# Nanobody variants against RluF

The target is the bacterial dual-specificity RNA pseudouridine synthase RluF.

Target sequence: MTLSEPVRLSKRMAELGLCSRREADVYIENGWVRVNGTPAVLGQKVSPNDRIDLDKRAHQQQAQRVTILLNKPVGFVSGQPEKNYRAAAELISEANRWQGDHSRIDFQPQHLRGLAPAGRLDIDSVGLLVLTQDGRIAKQLIGEHSNSEKEYLVRVRGNLSEQGLALLNHGLSLDGEALRPAKVTWQNADQLRFILKQGKKRQIRRMCELVGLRVVGLKRVRIGRVRLGNLPEGQWRYLAPNERF

Starting nanobody, numbered sequentially along the chain: EVQLVESGGGVVQPGRSLRLSCAASGFRLWIKYMHWVRQAPGKGLEWIGNIQPGGSTNYNPSLKSLVTISRDDSTNTLYLQMNSLRAEDTAIYYCARKGHYYSEHPDLRALGYWGKGTLVTVSS

The two are predicted to dock like this:
């Protein structure tokens, strides 16, 4: 006896990273999914050893999904527009595309449809914001079990003791919960480098406040293996086909 | 190249109004916080206010009732409207933009791009 209960095919497809759960339902309805060689039906359940195959057309739709890297300026919100602030997605236009984008992806108007942030930056933060049409990338970066590193440069004012620096690395709590260990080092006289694997609301700013520092600049420079690099503020590029977070 | 060029200064009588302009080139105004700052003779820099990318404004509380900041995105021009001018408003007026996100100074000197300024003299 070795079996867990069968799960819905669409959930299993998402678990395997083939597509999002919503995309799975569409592909199943289109007749583009086979289980053990047999066309699948919506609502079908599968076991862990069942073979799931996607039609070439589903593969082609997945290949057409884009992920965009934006250097977000201060004053733009990562998600829905707010009364006094414009959404970062408004910067994703052909005119704002970085000339140094070597992805070889041709801009298409449909690349703006269903483009959602995969991670957030505070309105007063700058740097790498990921916007994606690809649910697999969203799950990787902000899913419940995400373990992606995020790297920040943090310009501070105030005095930081050796004990304070040790606390920034480990030993602080926010919202009654102990924080996971971080990597925090000085870059120069007033700039810290933070590497985190978690992202509570305004986490770096609150951590700094607890040790007597005031944050006067905050820039995300890396998510996983993807770096901001030379991407100018307010401009964007595609994630290249061979780039992985 | 980022350039900011102020204009509209000059001699004005007390009680009058004046609108200053700041023509920007090398970037789009609407994606940046833009600031107005002034320096009276023999005094330090005084922040007047700013306008955010979304259009909201923030003002020095001591000047809030006297000034209005606006911009025209189609001409890439920033404006400062000043009302009920007094002799103490005599100053060089600058528009400014933040340079590096991680300037060492969160105060006015952390603004990395400045115009040359325009002189306003309030005198009878």
């Amino acid at each position: 006896m070795t079996l867990s209960e069968p799960v819905r095919l669409s959930k299993r497809m998402a678990e395997l990273g083939l597509c999002s759960r919503r995309e799975a339902d569409v592909y199943i309805e289109n007749g583009w999914v086979r289980v053990n060689g047999t066309p699948a039906v919506l609502g079908q359940k599968v076991s862990p050893n069942d073979r799931i195959d996607l039609d070439k057309r589903a593969h082609q739709q997945q290949a057409q999904r884009v992920t965009i890297l934006l250097n977000k300026p201060v004053g733009f919100v990562s998600g829905q527009p707010e009364k006094n602030y414009r959404a970062a997605a408004e910067l994703i236009s052909e005119a704002n595309r970085w000339q140094g984008d070597h992805s070889r992806i041709d801009f298409q108007p449909q690349h703006l449809r269903g483009l959602a942030p995969a991670g957030r930056l505070d309105i007063d933060s700058v740097g790498l914001l990921v916007l994606t049409q690809d649910g697999r990338i969203a799950k990787q970066l902000i899913g419940e079990h995400s373990n992606s590193e995020k790297e920040y440069l943090v310009r501070v004012r105030g005095n930081l003791s050796e004990q304070g620096l040790a606390l920034l690395n480990h030993g602080l709590s926010l919202d009654g919960e102990a924080l996971r260990p971080a990597k925090v080092t000085w870059q120069n006289a007033d700039q810290l480098r933070f590497i985190l694997k978690q992202g509570k609301k305004r986490q770096i700013r609150r951590m700094c406040e607890l040790v007597g520092l005031r944050v006067v600049g905050l820039k995300r420079v890396r998510i996983g293996r993807v770096r901001l690099g030379n991407l100018p503020e307010g401009q964007w590029r595609y994630l290249a086909p061979n780039e992985r977070f | 190249e980022v350039q900011l060029v102020e204009s509209g200064g000059g001699v004005v009588q007390p009680g009058r109004s004046l609108r200053l302009s700041c023509a920007a080139s090398g970037f789009r105004l609407w994606i940046k916080y833009m600031h107005w700052v002034r320096q009276a003779p023999g005094k330090g820099l005084e922040w007047i206010g700013n306008i955010q990318p979304g259009g909201s404004t923030n003002y020095n509380p001591s000047l809030k009732s006297l000034v209005t900041i606006s911009r025209d995105d189609s001409t890439n021009t920033l404006y400062l409207q000043m009302n009920s001018l007094r002799a103490e408003d005599t100053a060089i007026y600058y528009c400014a933009r933040k340079g590096h996100y991680y300037s060492e100074h969160p105060d006015l000197r952390a603004l990395g791009y400045w115009g040359k300024g325009t002189l306003v003299t309030v005198s009878s």

All structures and binding effects here are computed predictions, not experimental measurements.

## Ser103 to Asp

With Ser103 changed to Asp in CDR3, the binder is predicted to bind worse than the starting design, which remains the current lead. The change adds a negative charge, but neither version is placed reliably on the target, so contacts cannot explain the loss.

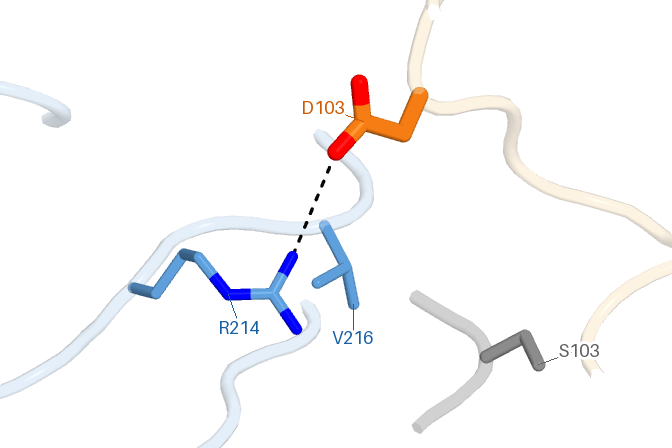
Ser103 to Asp, with the old binder laid onto the new pose, showing the old side chain in gray, the new in orange, and target Arg214 and Val216 in blue. These views use one predicted model apiece and draw its polar contacts as dashes; the text follows the consensus of the predictions, so the two can differ.

## Trp30 to Leu and Pro53 to Leu

Introduced into the current lead, Trp30 to Leu and Pro53 to Leu produce a predicted loss in binding. CDR1 gives up a broad aromatic ring and CDR2 a backbone constraint. The binding position stays uncertain, leaving the cause open, and neither change is kept.

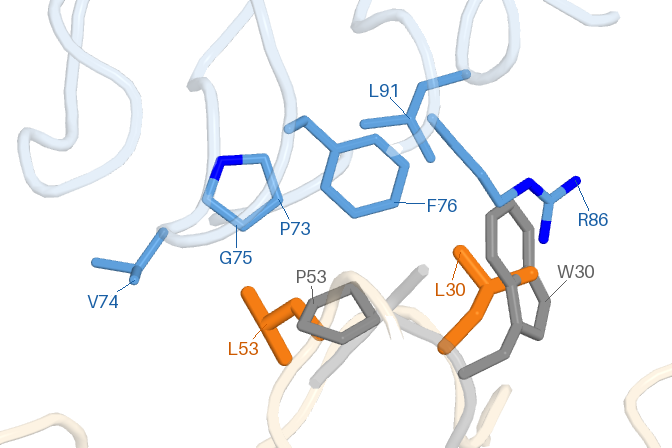
Trp30 to Leu and Pro53 to Leu, with target Val74, Phe76, Arg86 and Leu91.

## Tyr102 to Arg and Ser103 to Ala

Should Tyr102 become Arg and Ser103 become Ala, recognition of the target is expected to deteriorate. CDR3 trades an aromatic ring for a positive charge and loses the neighboring hydroxyl. There is no dependable complex to interpret, and the lead stands.

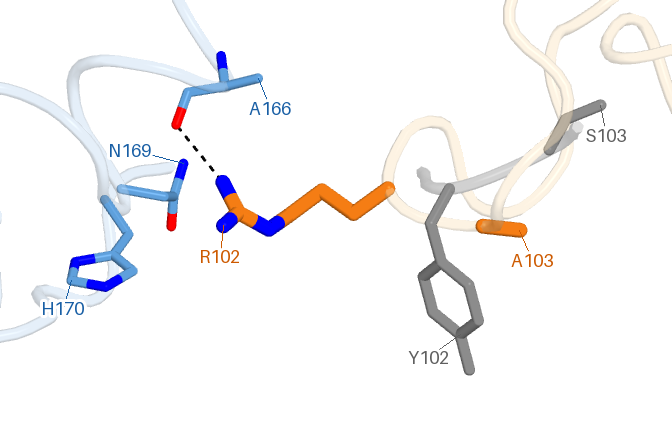
Tyr102 to Arg and Ser103 to Ala, with the old binder laid onto the new pose and target Ala166, Asn169 and His170 drawn.

## Ser56 to Asp and Glu104 to Ser

Judged against the current lead, the mutant with Ser56 to Asp and Glu104 to Ser has a looser predicted hold. CDR2 gains an acid while CDR3 loses one. The interface is again unresolved, and both changes are dropped.

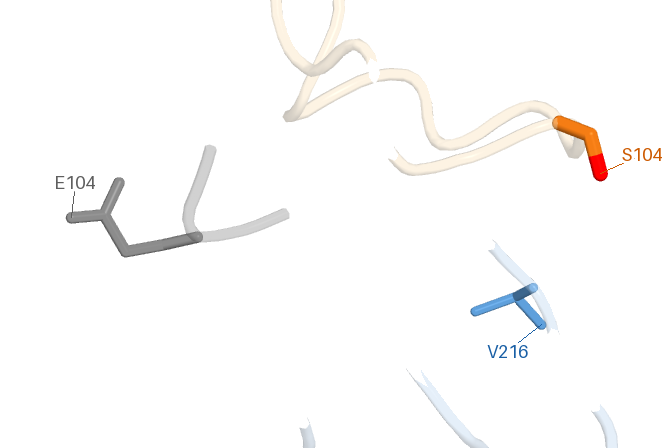
Glu104 to Ser, with the old binder laid onto the new pose and target Val216 drawn.

## Tyr101 to Trp

With Tyr101 changed to Trp, the binder is predicted to bind far better, and this mutant becomes the current lead. The complex now has a well-defined arrangement. Trp101, in CDR3, lies against target strand residues Leu153, Val154, Arg155, Gln191, Gly217, Leu218 and Lys219, plus loop residue Val126.

A glycine in a strand leaves room for a flat ring, while nearby aliphatic side chains and the stems of Arg and Lys offer nonpolar surface. The larger indole probably fills this site more completely than tyrosine can.

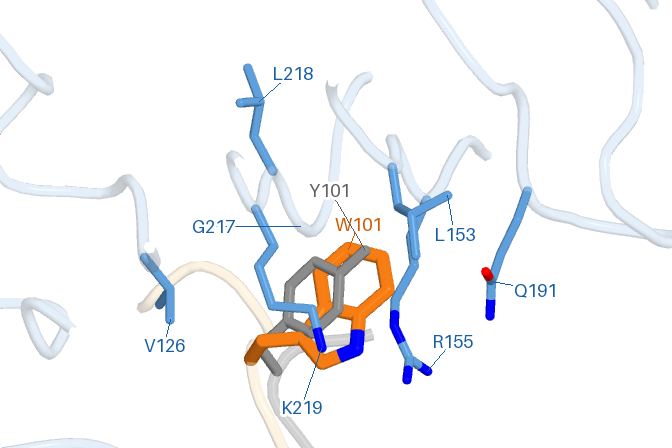
Tyr101 to Trp, with target Val126, Leu153, Arg155, Gln191 and Gly217 to Lys219.

## Lys32 to Phe and Glu104 to Tyr

Made together in the current lead, Lys32 to Phe and Glu104 to Tyr yield a predicted gain in binding, and both carry forward. In CDR1, Phe32 rests against target Glu233, replacing the lysine's salt bridge. In CDR3, Glu104 only grazes target Val74, whereas Tyr104 leans on target Arg157.

Binder Ile31 also shifts from target Phe76 to Pro73 and Leu91, while binder Ser56 and Tyr102 lose their packing against target Asn84 and Val216, respectively. Added aromatic surface may outweigh the losses, but neither change can be credited alone.

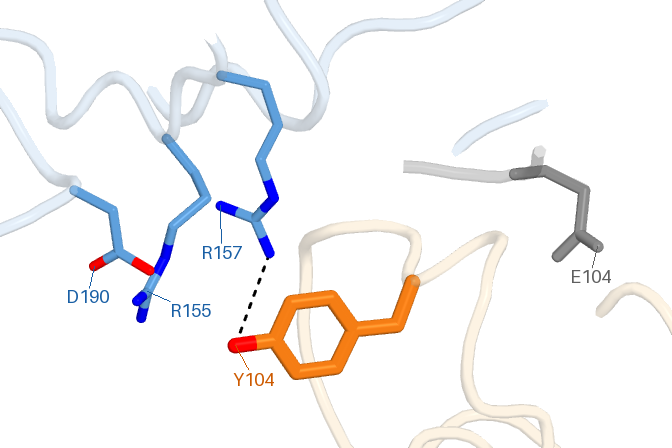
Glu104 to Tyr, with the old binder laid onto the new pose and target Arg155, Arg157 and Asp190 drawn.

## Phe32 to Lys, His100 to Tyr and Pro106 to Ser

When Phe32 returns to Lys, His100 becomes Tyr and Pro106 becomes Ser, recognition is predicted to improve, giving a new lead. Lys32 restores the salt bridge to target Glu233. In CDR3, neither His100 nor Pro106 engages the target consistently. Tyr100, by contrast, hydrogen-bonds to target Asn71, packs against Val126, Lys219 and Glu233, and uses its backbone to bond with Arg155. Ser106 meets target Val216.

Binder Ser103 gains a hydrogen bond to target Asp124, while binder Ile31 leaves target Pro73 and Leu91. Fuller engagement of CDR3 plausibly contributes, though the three changes are not separated here.

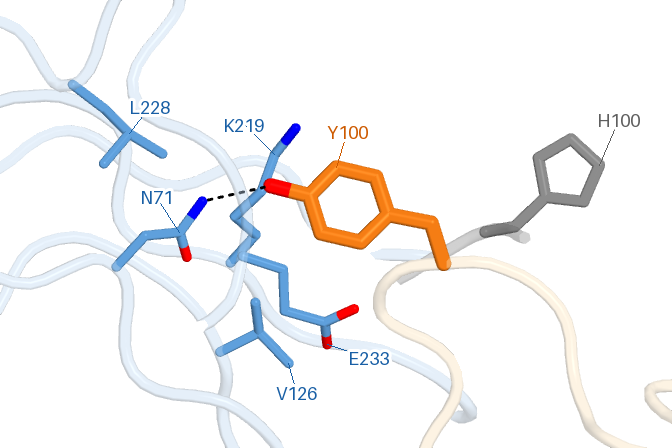
His100 to Tyr, with target Asn71, Val126, Lys219, Leu228 and Glu233.

## Tyr104 to His

Compared with the current lead, the Tyr104 to His mutant has a modelled hold that is about equally firm, and Tyr stays. In this lead, Tyr104 lies against target Val74, Ile123 and Asp124, with its backbone hydrogen-bonded to Asp124. His104 only brushes Val74 and Asp124. The contacts thin out at no clear cost, suggesting that this packing is dispensable.

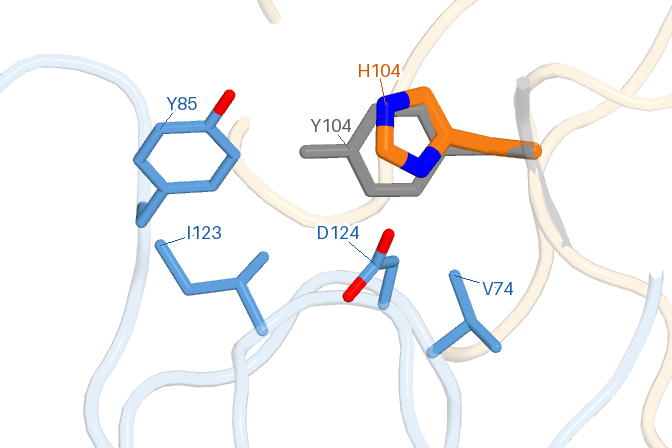
Tyr104 to His, with target Val74, Tyr85, Ile123 and Asp124.

## Tyr100 to Gln

With Tyr100 changed to Gln, the binder is expected to bind far worse, so Tyr is retained. Gln keeps the backbone hydrogen bond to target Arg155 but loses the bond to Asn71 and the packing against Val126, Lys219 and Glu233.

Further along CDR3, Ser103 loses its hydrogen bond to target Asp124, and both Ser103 and Ser106 stop packing against target Val216. The tyrosine appears to supply contacts of its own while helping to seat the loop.

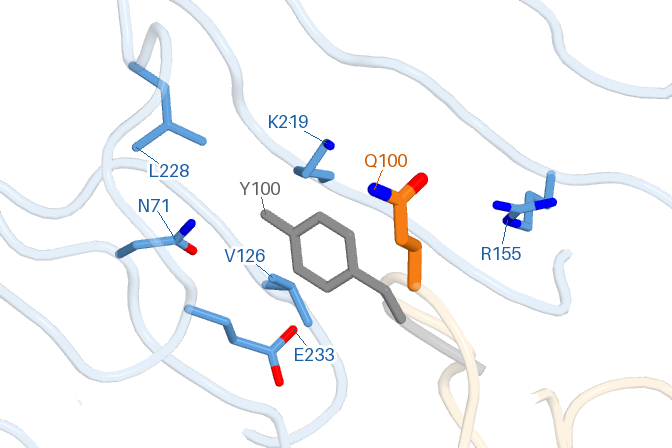
Tyr100 to Gln, with target Asn71, Val126, Arg155, Lys219 and Glu233.

## Gly54 to Asp

Introduced into the current lead, Gly54 to Asp causes a large predicted loss in binding and is discarded. Gly54, in CDR2, makes only glancing contact with target Arg86. An acid might seem suited to that neighbor, yet the mutant has no reliable binding position. The loop may need glycine's small size or backbone freedom, although the contacts do not establish this.

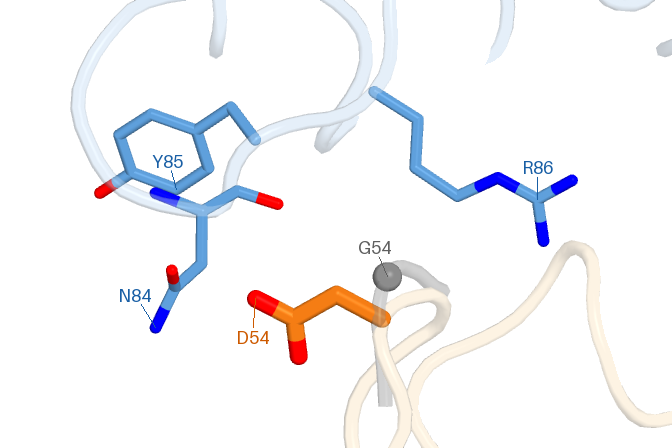
Gly54 to Asp, with target Asn84, Tyr85 and Arg86.

## Arg28 to Leu, Trp101 to Tyr and His105 to Leu

Should Arg28 become Leu, Trp101 become Tyr and His105 become Leu, recognition is predicted to deteriorate sharply. In the lead, which is retained, Arg28 in CDR1 has no lasting target contact and His105 in CDR3 just reaches target Asp124, whereas Trp101 is packed extensively against the target's strands.

The mutant cannot be placed with confidence. Losing the indole is the likeliest cause, given the earlier single change at 101, but the other changes may contribute.

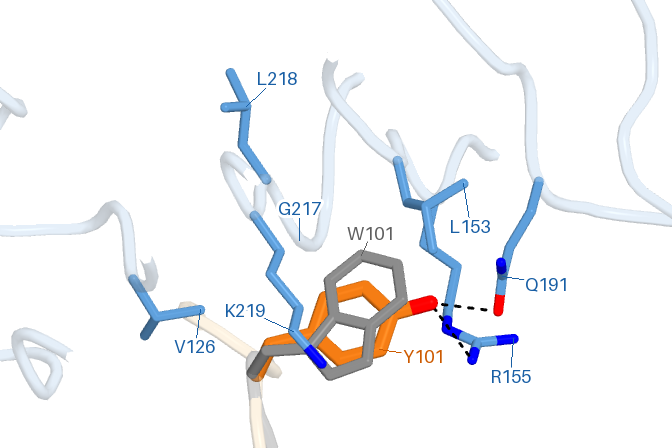
Trp101 to Tyr, with target Val126, Leu153, Arg155, Gln191 and Gly217 to Lys219.

## His105 to Arg and Ser106 to Glu

Judged against the current lead, the mutant with His105 to Arg and Ser106 to Glu has a looser computed hold and is not kept. Arg105 turns a marginal contact with target Asp124 into a salt bridge. Glu106 preserves the packing against target Val216 and pairs with target Arg214, and binder Ser56 gains packing against target Asn84.

However, Arg105 also approaches the positively charged target Arg202. That repulsion, along with the cost of stripping water from charged groups, may outweigh the new salt bridges.

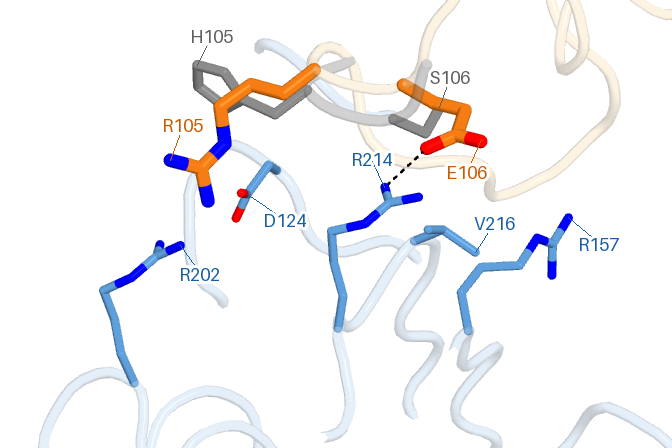
His105 to Arg and Ser106 to Glu, with target Asp124, Arg202, Arg214 and Val216.

## Ser103 to Thr

With Ser103 changed to Thr, predicted binding is far worse, and Ser stays. Both residues pack against target Val216 and share a backbone-to-backbone hydrogen bond with it. Ser also hydrogen-bonds to target Asp124, whereas Thr bonds to the Val216 backbone and presses against Asp124 and Gly217.

Binder Tyr100 loses its packing against target Val126 and its backbone bond to Arg155, and binder Ser106 leaves Val216. The extra methyl group probably disturbs a closely fitted loop.

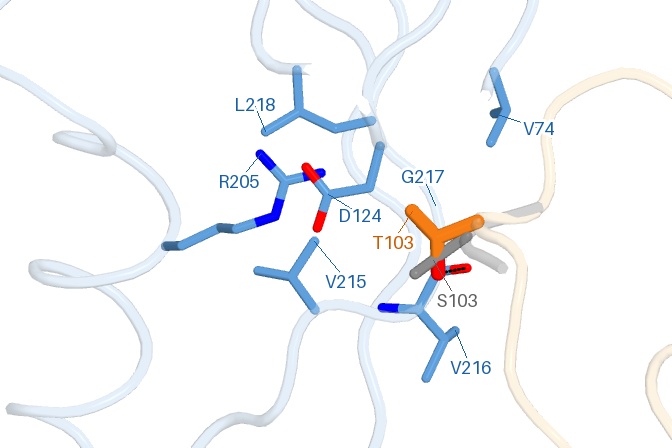
Ser103 to Thr, with target residues including Val74, Asp124, Val216 and Gly217.

## Arg28 to Asn, Tyr100 to Gly and Tyr104 to Glu

Applied to the current lead, Arg28 to Asn, Tyr100 to Gly and Tyr104 to Glu produce a modelled loss in binding, and none is adopted. Asn28 skims target Asn96, where Arg has no consistent partner. Gly100 retains only faint contact with target Arg155 and Glu233, and Glu104 keeps the backbone bond to target Asp124 without the ring's packing.

The loss fits a role for Tyr100, but the contacts do not explain why it is milder than with Gln100 alone.

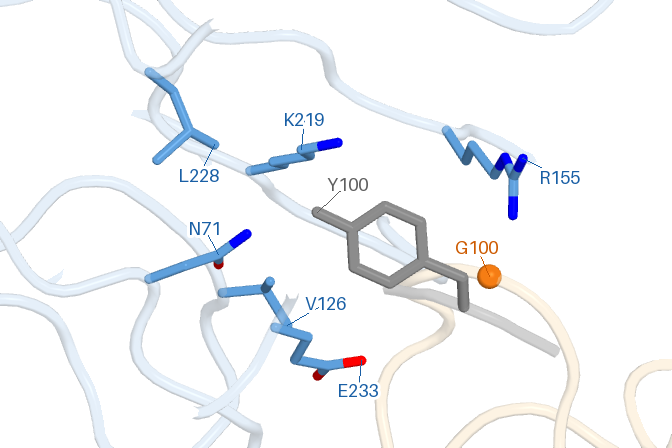
Tyr100 to Gly, with target Asn71, Val126, Arg155, Lys219 and Glu233.

## Gln52 to Asp, Ser103 to Asn and His105 to Tyr

If Gln52 becomes Asp, Ser103 becomes Asn and His105 becomes Tyr, recognition is expected to deteriorate greatly, so the lead stands. In the lead, Gln52 in CDR2 hydrogen-bonds to the backbone of target Asn84, Ser103 links target Asp124 and Val216, and His105 lightly touches Asp124. The mutant's placement is uncertain. Shorter reach at 52 or crowding at 103 could matter, but no change is isolated.

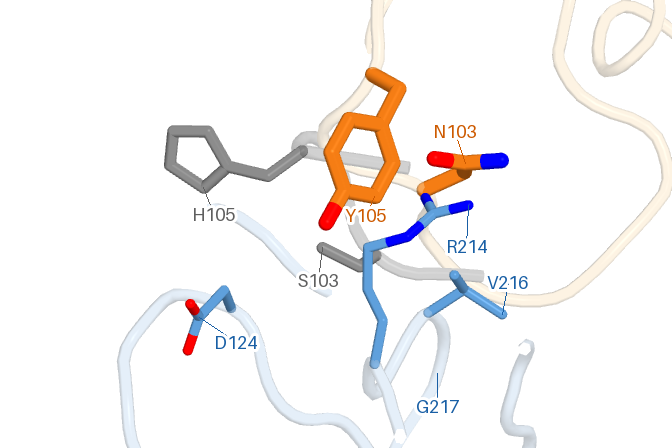
Ser103 to Asn and His105 to Tyr, with target Asp124, Arg214, Val216 and Gly217.

## Gly54 to Gln and Ser103 to Tyr

Set against the current lead, the mutant with Gly54 to Gln and Ser103 to Tyr has a far looser predicted hold and is dropped. Both changes enlarge small residues, one beside target Arg86 and the other between target Asp124 and Val216. No trustworthy arrangement emerges. Crowding is plausible, since single enlargements at either position also fare poorly.

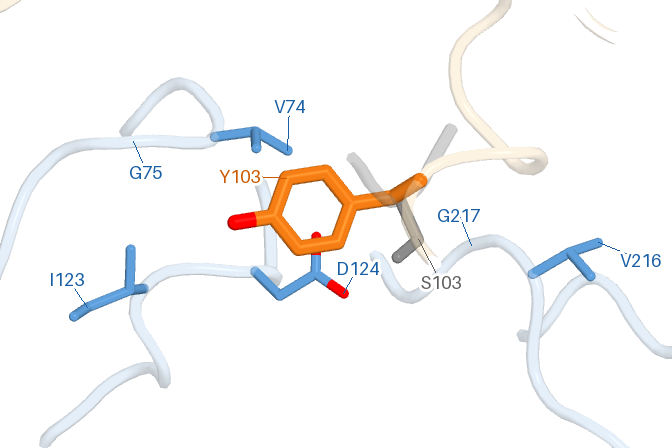
Ser103 to Tyr, with the mutant laid onto the earlier design's pose and target Val74, Ile123, Asp124 and Val216 drawn.

## The best design and what the predictions favor

The best design comes from the mutant with Phe32 to Lys, His100 to Tyr and Pro106 to Ser. Its net changes from the start are His100 to Tyr, Tyr101 to Trp, Glu104 to Tyr and Pro106 to Ser. It is predicted to bind far better than the start, with a confidently modelled interface.

Final sequence: EVQLVESGGGVVQPGRSLRLSCAASGFRLWIKYMHWVRQAPGKGLEWIGNIQPGGSTNYNPSLKSLVTISRDDSTNTLYLQMNSLRAEDTAIYYCARKGYWYSYHSDLRALGYWGKGTLVTVSS

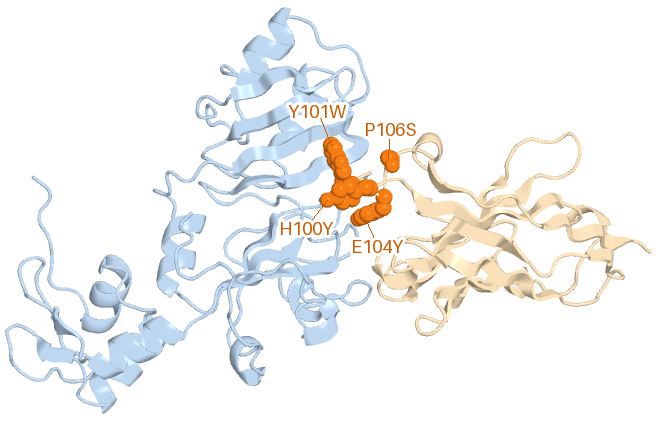
The whole final complex, with the target in pale blue, the binder in pale orange and side chains that differ from the start as orange spheres.

The predictions favor a CDR3 anchored by Trp101 on the target's strands and by Tyr100, whose ring packs while its hydroxyl reaches target Asn71. They favor a small, unbranched Ser103 between target Asp124 and Val216, and Gly54 in CDR2. Position 104 accepts Tyr or His about equally.

Supporting contacts, none tested alone, include binder Trp30 and Pro53 against target Phe76, binder Gln52 and Ser56 bonding to target Asn84, and binder Tyr102 against target Arg155 and Val216. Binder Lys32 and Asp107 form salt bridges with target Glu233 and Arg214, respectively.

The predictions argue against shrinking the aromatics at 100 and 101, enlarging 54 or 103, and adding Arg105 and Glu106 together, even though both find charged partners.